# Designing a minibinder for a basic surface on ribonuclease P protein

A surface rich in arginine and lysine poses a chemical problem: its long, charged side chains are well solvated, and a binder must compensate for any water it displaces. The target here, the ribonuclease P protein component from Trichlorobacter, presents such a surface, with a few nonpolar side chains scattered across its helices and strands.

Target sequence: HTAVLSARAPYPKKNRLLRRSDYLRLSSAPAPFFRGRTFVLLVMENGLAVPRIGITVSRKVGNAVVRNRIKRLVRELFRHACASLPACDLHLIARRAAADDAGAALLRHELTTALQKIGSR

Starting minibinder, 68 residues: QYGFSPEEIKIITSRRLDLMEILAPDFPPDDEPVNRFKEVAEKVLDDPGNKALFEEVVSILAEIFDYD

In the starting complex, the binder's first helix runs from target Leu24 and Ser27 toward target Ile93, Arg35 and Arg95. Its third helix lies beside target Arg20, and its terminal strand meets target Thr56. All structures and binding effects described here are computed, and none has been measured. Each round mutates the baseline, the best binder so far, and is judged against it.

## Round 1: Arg15 to Tyr

Mutating Arg15 to Tyr is predicted to weaken binding greatly. From the first helix, the arginine lies against target Ser27, Ala29 and Pro30 and hydrogen bonds to the Ala29 backbone. Tyrosine touches target Ser27 and Leu42 but loses that bond. The binder shifts, also giving up hydrogen bonds to target Ser27 and Thr56, which suggests that Arg15 helps position it. The baseline stands.

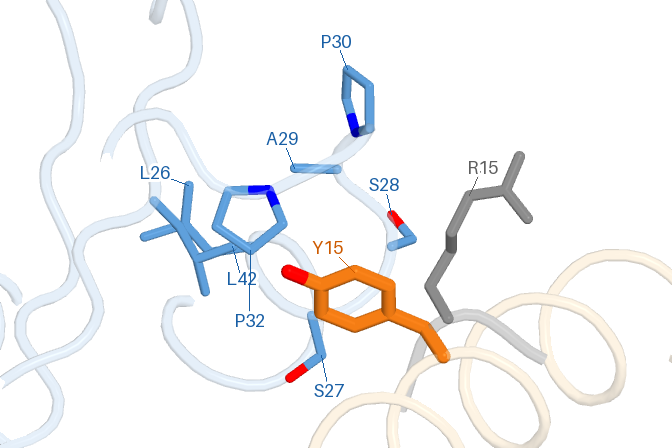
Arg15 to Tyr near target Ser27, Ala29, Pro30 and Leu42, with the old side chain gray, the new one orange and target residues blue. In every panel, a dashed line is a polar contact in that particular model; a bond that most other predictions lack is treated as absent in the text.

## Round 2: Ala62 to Tyr

Ala62 to Tyr is computed to be favorable and enters the baseline. Both residues contact target Arg20 from the third helix, but tyrosine offers an aromatic face and a hydroxyl, either of which might suit a guanidinium group. Elsewhere, binder Tyr2 reaches the same arginine and binder Glu63 gains a backbone hydrogen bond to target Arg59, although binder Phe65 loses its bond to target Thr56.

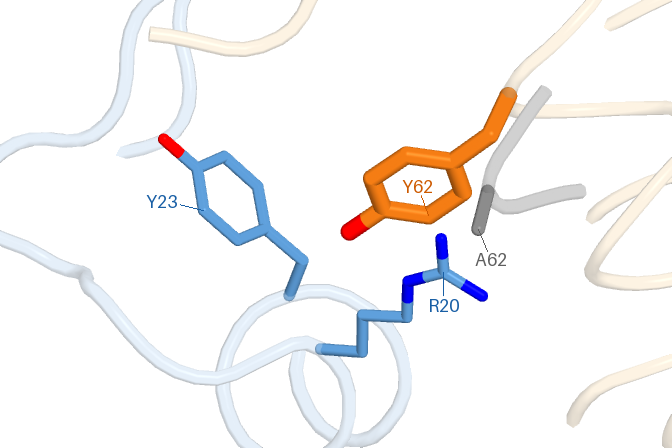
Ala62 to Tyr beside target Arg20 and Tyr23.

## Round 3: Arg15 to Lys, Glu63 to Ile, Asp68 to Tyr

With Arg15 to Lys, Glu63 to Ile and Asp68 to Tyr, predicted binding is sharply reduced, and the set is discarded. Lys15 bonds to the backbone of target Pro30 instead of Ala29, and Ile63 loses the link to target Arg59. Terminal Asp68 pairs with the backbone of target Ile55 and forms a salt bridge with target Arg75, whereas tyrosine only touches target His91. Any of these changes could contribute.

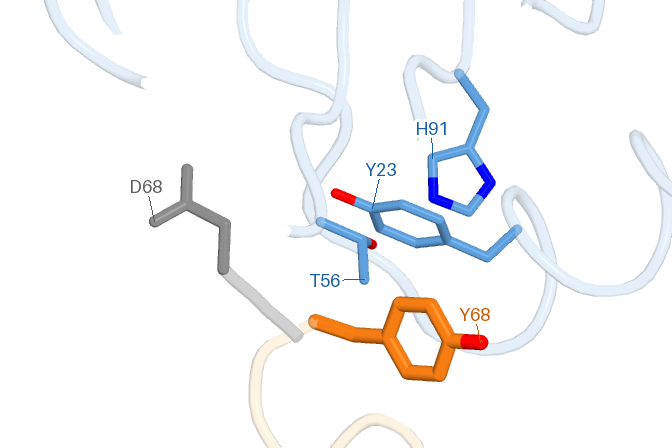
Asp68 to Tyr near target Tyr23, Thr56 and His91, with the old binder laid onto the new pose.

## Round 4: Ile12 to Phe, Phe27 to Met, Tyr67 to His

Combining Ile12 to Phe, Phe27 to Met and Tyr67 to His ranks far worse, so the baseline remains. There, Ile12 contacts target Leu24 and Ser27, loop residue Phe27 meets target Ser58 and Lys60, and strand residue Tyr67 rests against target Tyr23 and Thr56. The variant cannot be placed reliably on the target, leaving no new contacts to explain the loss.

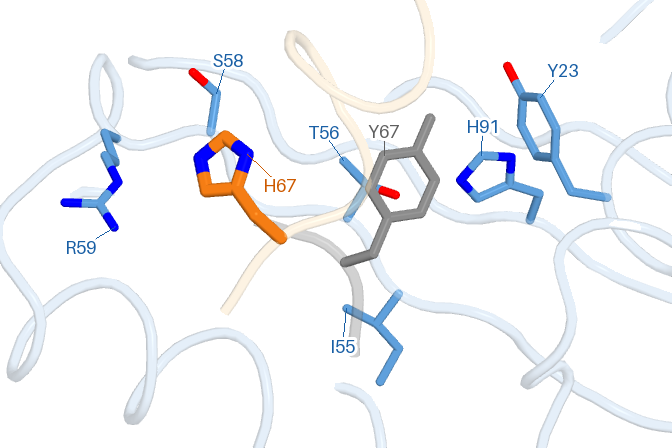
Tyr67 to His near target Tyr23, Thr56 and His91.

## Round 5: Ile22 to Glu

Ile22 to Glu is predicted to strengthen binding and is carried forward. Isoleucine, on the first helix, touches target Arg35 without answering its charge. Glutamate keeps the contact and adds a salt bridge, while its backbone hydrogen bonds to target Arg95. Charge complementarity is the likely benefit.

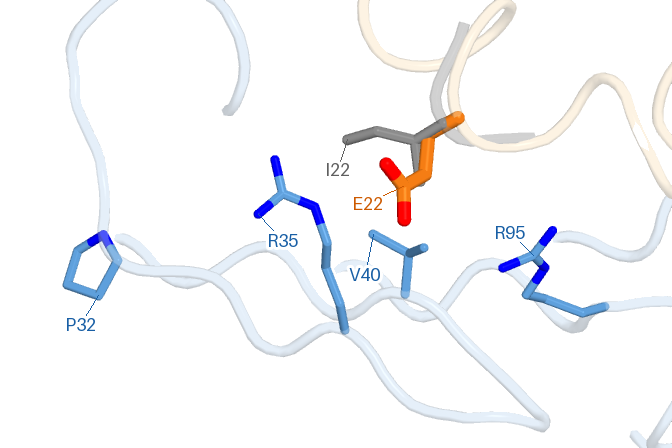
Ile22 to Glu among target Pro32, Arg35, Val40 and Arg95.

## Round 6: Glu22 to Tyr, Phe27 to Arg, Tyr62 to His

Glu22 to Tyr, Phe27 to Arg and Tyr62 to His are together computed to be strongly unfavorable, and none is kept. Tyr22 loses the salt bridge but contacts target Arg35 and Val40 and hydrogen bonds to target Gly36 and Arg95. Arg27 only grazes target Lys60 and Arg96, where like charges may repel. His62 stays against target Arg20, but binder residues 62 to 64 lose their backbone bonds to target Arg59. The cost cannot be assigned to one mutation.

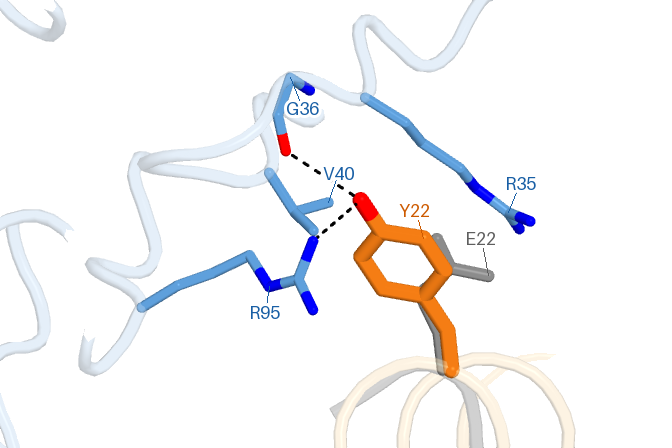
Glu22 to Tyr among target Arg35, Gly36, Val40 and Arg95.

## Round 7: Arg16 to Asp, Leu19 to Glu, Asp66 to Glu

Arg16 to Asp, Leu19 to Glu and Asp66 to Glu greatly reduce predicted binding and are dropped. In the baseline, Arg16 hydrogen bonds to target Tyr23 and Ser27, Leu19 covers target Ile93, and Asp66 forms salt bridges with target Arg67 and Lys71. No dependable structure emerges for the variant complex. A carboxylate against nonpolar Ile93 is one plausible liability, even on a basic target.

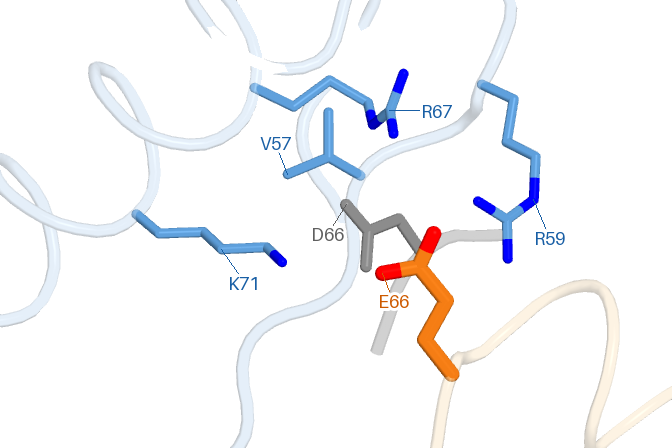
Asp66 to Glu near target Val57, Arg59, Arg67 and Lys71, with the variant laid onto the earlier design's pose.

## Round 8: Tyr62 to Asp

Tyr62 to Asp leaves predicted binding essentially unchanged, so tyrosine stays. Aspartate replaces the ring's contact with target Arg20 by a salt bridge and preserves the backbone bond to target Arg59. Two different chemistries appear to serve Arg20 about equally.

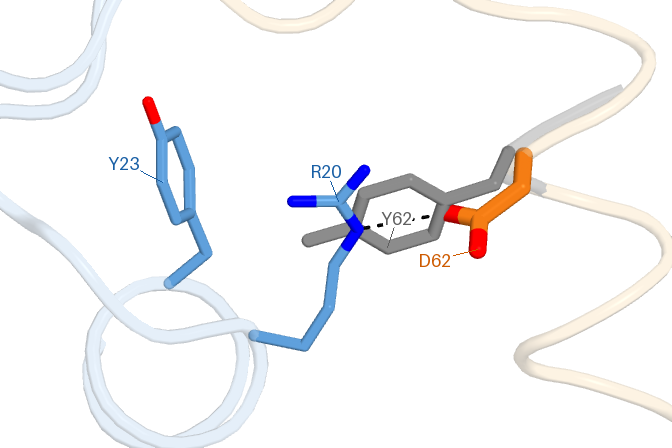
Tyr62 to Asp beside target Arg20 and Tyr23.

## Round 9: Ile11 to Thr, Glu22 to Ile, Tyr62 to Ala

The variant with Ile11 to Thr, Glu22 to Ile and Tyr62 to Ala ranks far worse and is set aside. On the first helix, Thr11 trades isoleucine's contact with target Ser28 for a faint one with Ser27. The other mutations reverse both earlier gains, removing the salt bridge to target Arg35 and a backbone bond to target Arg59. These reversals probably matter, but threonine's share is unknown.

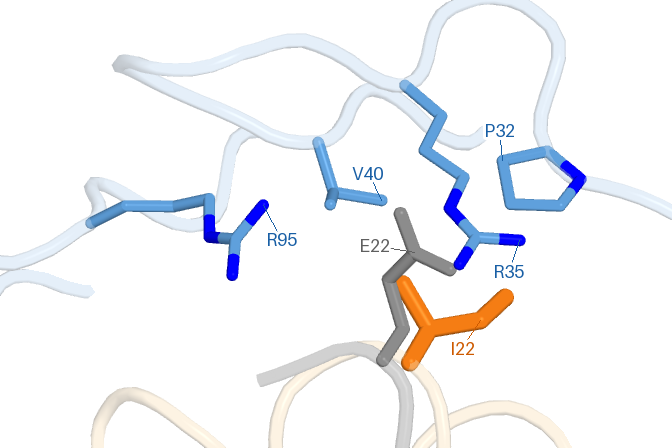
Glu22 to Ile among target Pro32, Arg35, Val40 and Arg95.

## Round 10: Tyr62 to Phe

Tyr62 to Phe is predicted to weaken binding and is not retained. The ring still meets target Arg20, but the backbone bond to target Arg59 disappears, as do the hydrogen bonds of binder Arg16. Since tyrosine and aspartate rank alike, while alanine and phenylalanine each fall below tyrosine, a side-chain oxygen may help here. The contacts show no direct role for the hydroxyl, however.

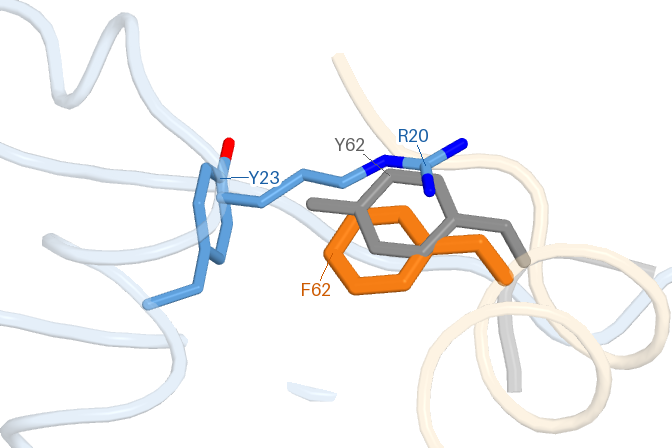
Tyr62 to Phe beside target Arg20 and Tyr23.

## Round 11: Gln1 to Pro

After Gln1 to Pro, predicted binding is about the same, and the baseline keeps glutamine. Neither residue engages the target consistently from the amino terminus, which fits the neutral result.

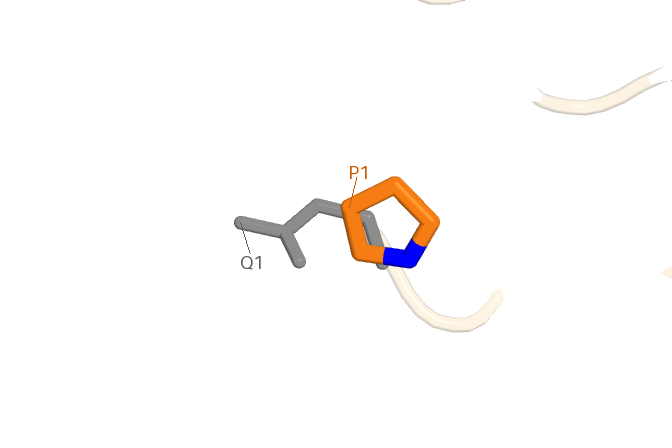
Gln1 to Pro, with no target residue close enough to draw.

## Round 12: Asp46 to Glu

Asp46 to Glu is computed to be roughly neutral and is not adopted. This second-helix position makes no lasting target contact with either side chain, and its charge is conserved.

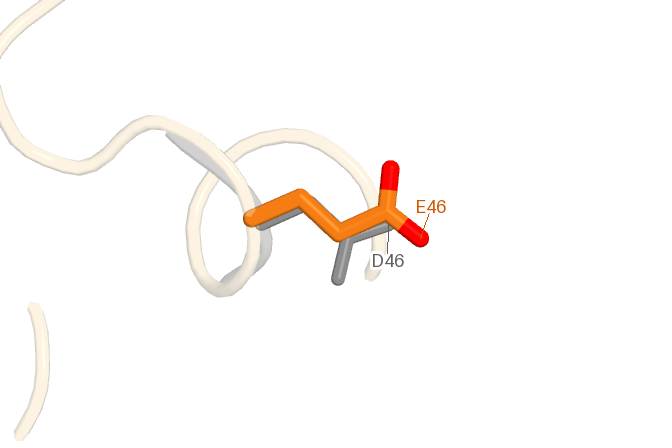
Asp46 to Glu, with no target residue near enough to show.

## Round 13: Arg15 to Tyr, Ile64 to Val, Phe65 to Leu

Arg15 to Tyr, Ile64 to Val and Phe65 to Leu are predicted to weaken binding severely, and the baseline holds. Ile64 ordinarily pairs with the backbone of target Arg59, while Phe65 lies against target Ser58 and Ile93. The variant's placement is too uncertain to read. Tyr15, harmful alone in round 1, may suffice to explain the result, so little follows about the other two.

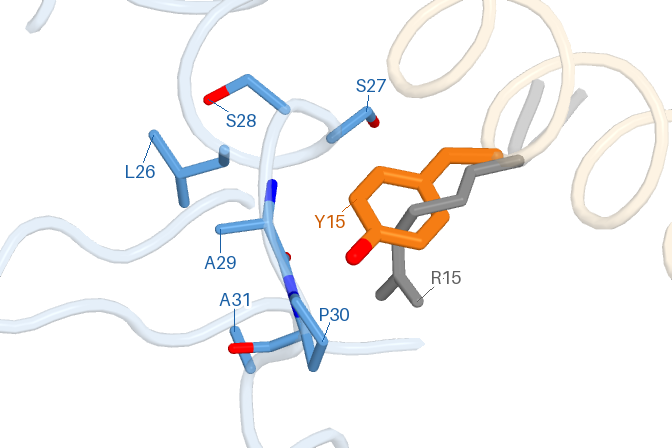
Arg15 to Tyr near target Ser27, Ala29 and Pro30, with the variant laid onto the earlier design's pose.

## Round 14: Leu19 to Phe

Leu19 to Phe ranks worse, so leucine remains. Phenylalanine keeps the contact with target Ile93 and adds target Val40, so the contacts alone do not explain the decline. The larger, rigid ring may fit this nonpolar patch less comfortably.

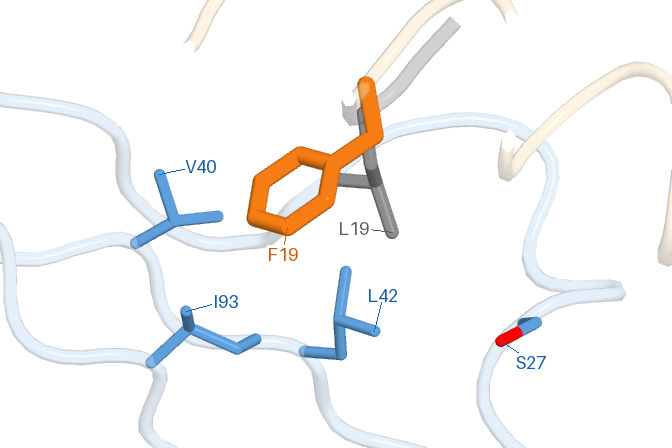
Leu19 to Phe near target Ser27, Val40, Leu42 and Ile93.

## Round 15: Ile12 to Val, Val58 to Ile, Asp66 to Glu

Ile12 to Val, Val58 to Ile and Asp66 to Glu are computed to be highly unfavorable and are rejected. Val12 keeps target Leu24 but loses Ser27 and Ser28, while Ile58, on the third helix, touches target Arg20 as well as Leu24. Glu66 forms a salt bridge with target Arg59, abandoning aspartate's bridges to target Arg67 and Lys71 and its backbone pairing with target Val57. This disruption of the strand is a plausible cause, though it is not isolated.

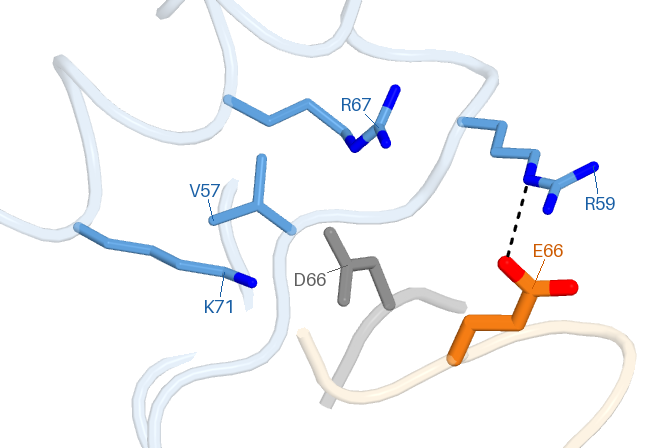
Asp66 to Glu near target Val57, Arg59, Arg67 and Lys71.

## Round 16: Arg16 to Leu, Glu22 to Phe, Tyr62 to Asp

With Arg16 to Leu, Glu22 to Phe and Tyr62 to Asp, predicted binding is improved, and all three join the baseline. Leu16 gives up arginine's hydrogen bonds but still touches target Ser27, and it removes a positive charge near a basic surface. Phe22 exchanges a salt bridge for broader contact across target Arg35, Val40 and Arg95. Asp62 again forms a salt bridge with target Arg20. Because that mutation alone is neutral, the gain probably involves Leu16, Phe22 or their interplay with it.

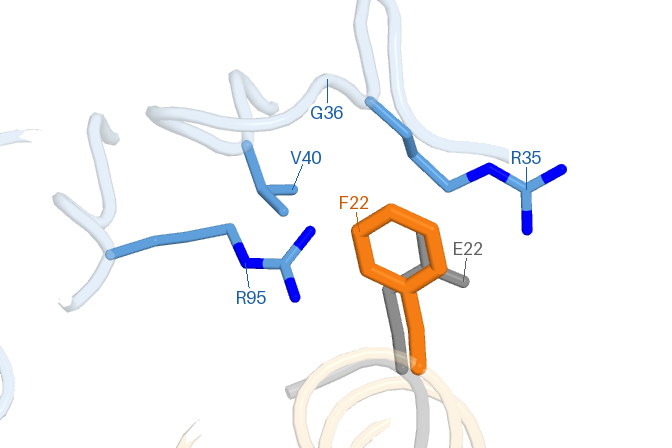
Glu22 to Phe among target Arg35, Gly36, Val40 and Arg95.

## The resulting design

The best design is that of round 16, which differs from the start by Arg16 to Leu, Ile22 to Phe and Ala62 to Asp. It ranks far better than the starting binder, and its interface is predicted with confidence.

Final sequence: QYGFSPEEIKIITSRLLDLMEFLAPDFPPDDEPVNRFKEVAEKVLDDPGNKALFEEVVSILDEIFDYD

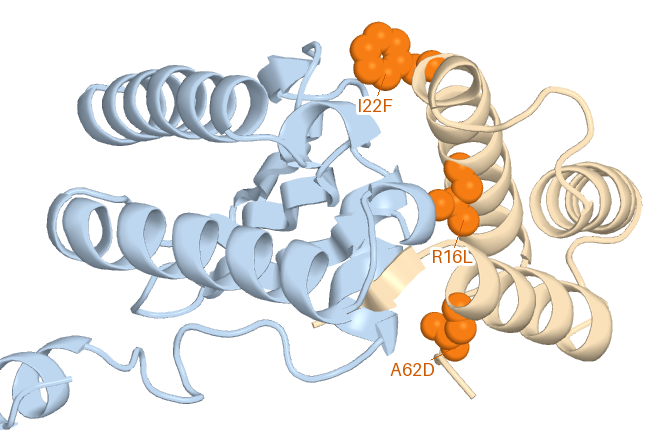
The whole final complex, with the target pale blue, the binder pale orange and side chains that differ from the start as orange spheres.

## What this target wants from a binder

The predictions favor nonpolar contacts bordered by well-placed acids. Binder Tyr2, Phe4, Ile12, Phe54 and Val58 gather around target Leu24, while binder Leu19 and Phe65 cover target Ile93. Binder aspartates 26, 31, 62, 66 and 68 form salt bridges with the surrounding arginines and lysines, and the binder's terminal backbone pairs with target Ile55, Val57 and Arg59. Most of these roles rest on modelled contacts rather than single mutations.

At binder position 62, the predictions favor tyrosine or aspartate facing target Arg20. At position 22 they prefer glutamate to isoleucine, and phenylalanine serves well alongside Leu16 and Asp62. Position 15 does best with arginine, despite the target's positive charge, and position 19 with leucine.

They disfavor tyrosine at 15, phenylalanine at 19, and alanine or phenylalanine at 62. Less directly, the combined mutations argue against an acid at 19, a positive charge at 27, and replacing Asp66 or Asp68. Even glutamate at 66, which keeps the charge, appears only in designs with much weaker predicted binding.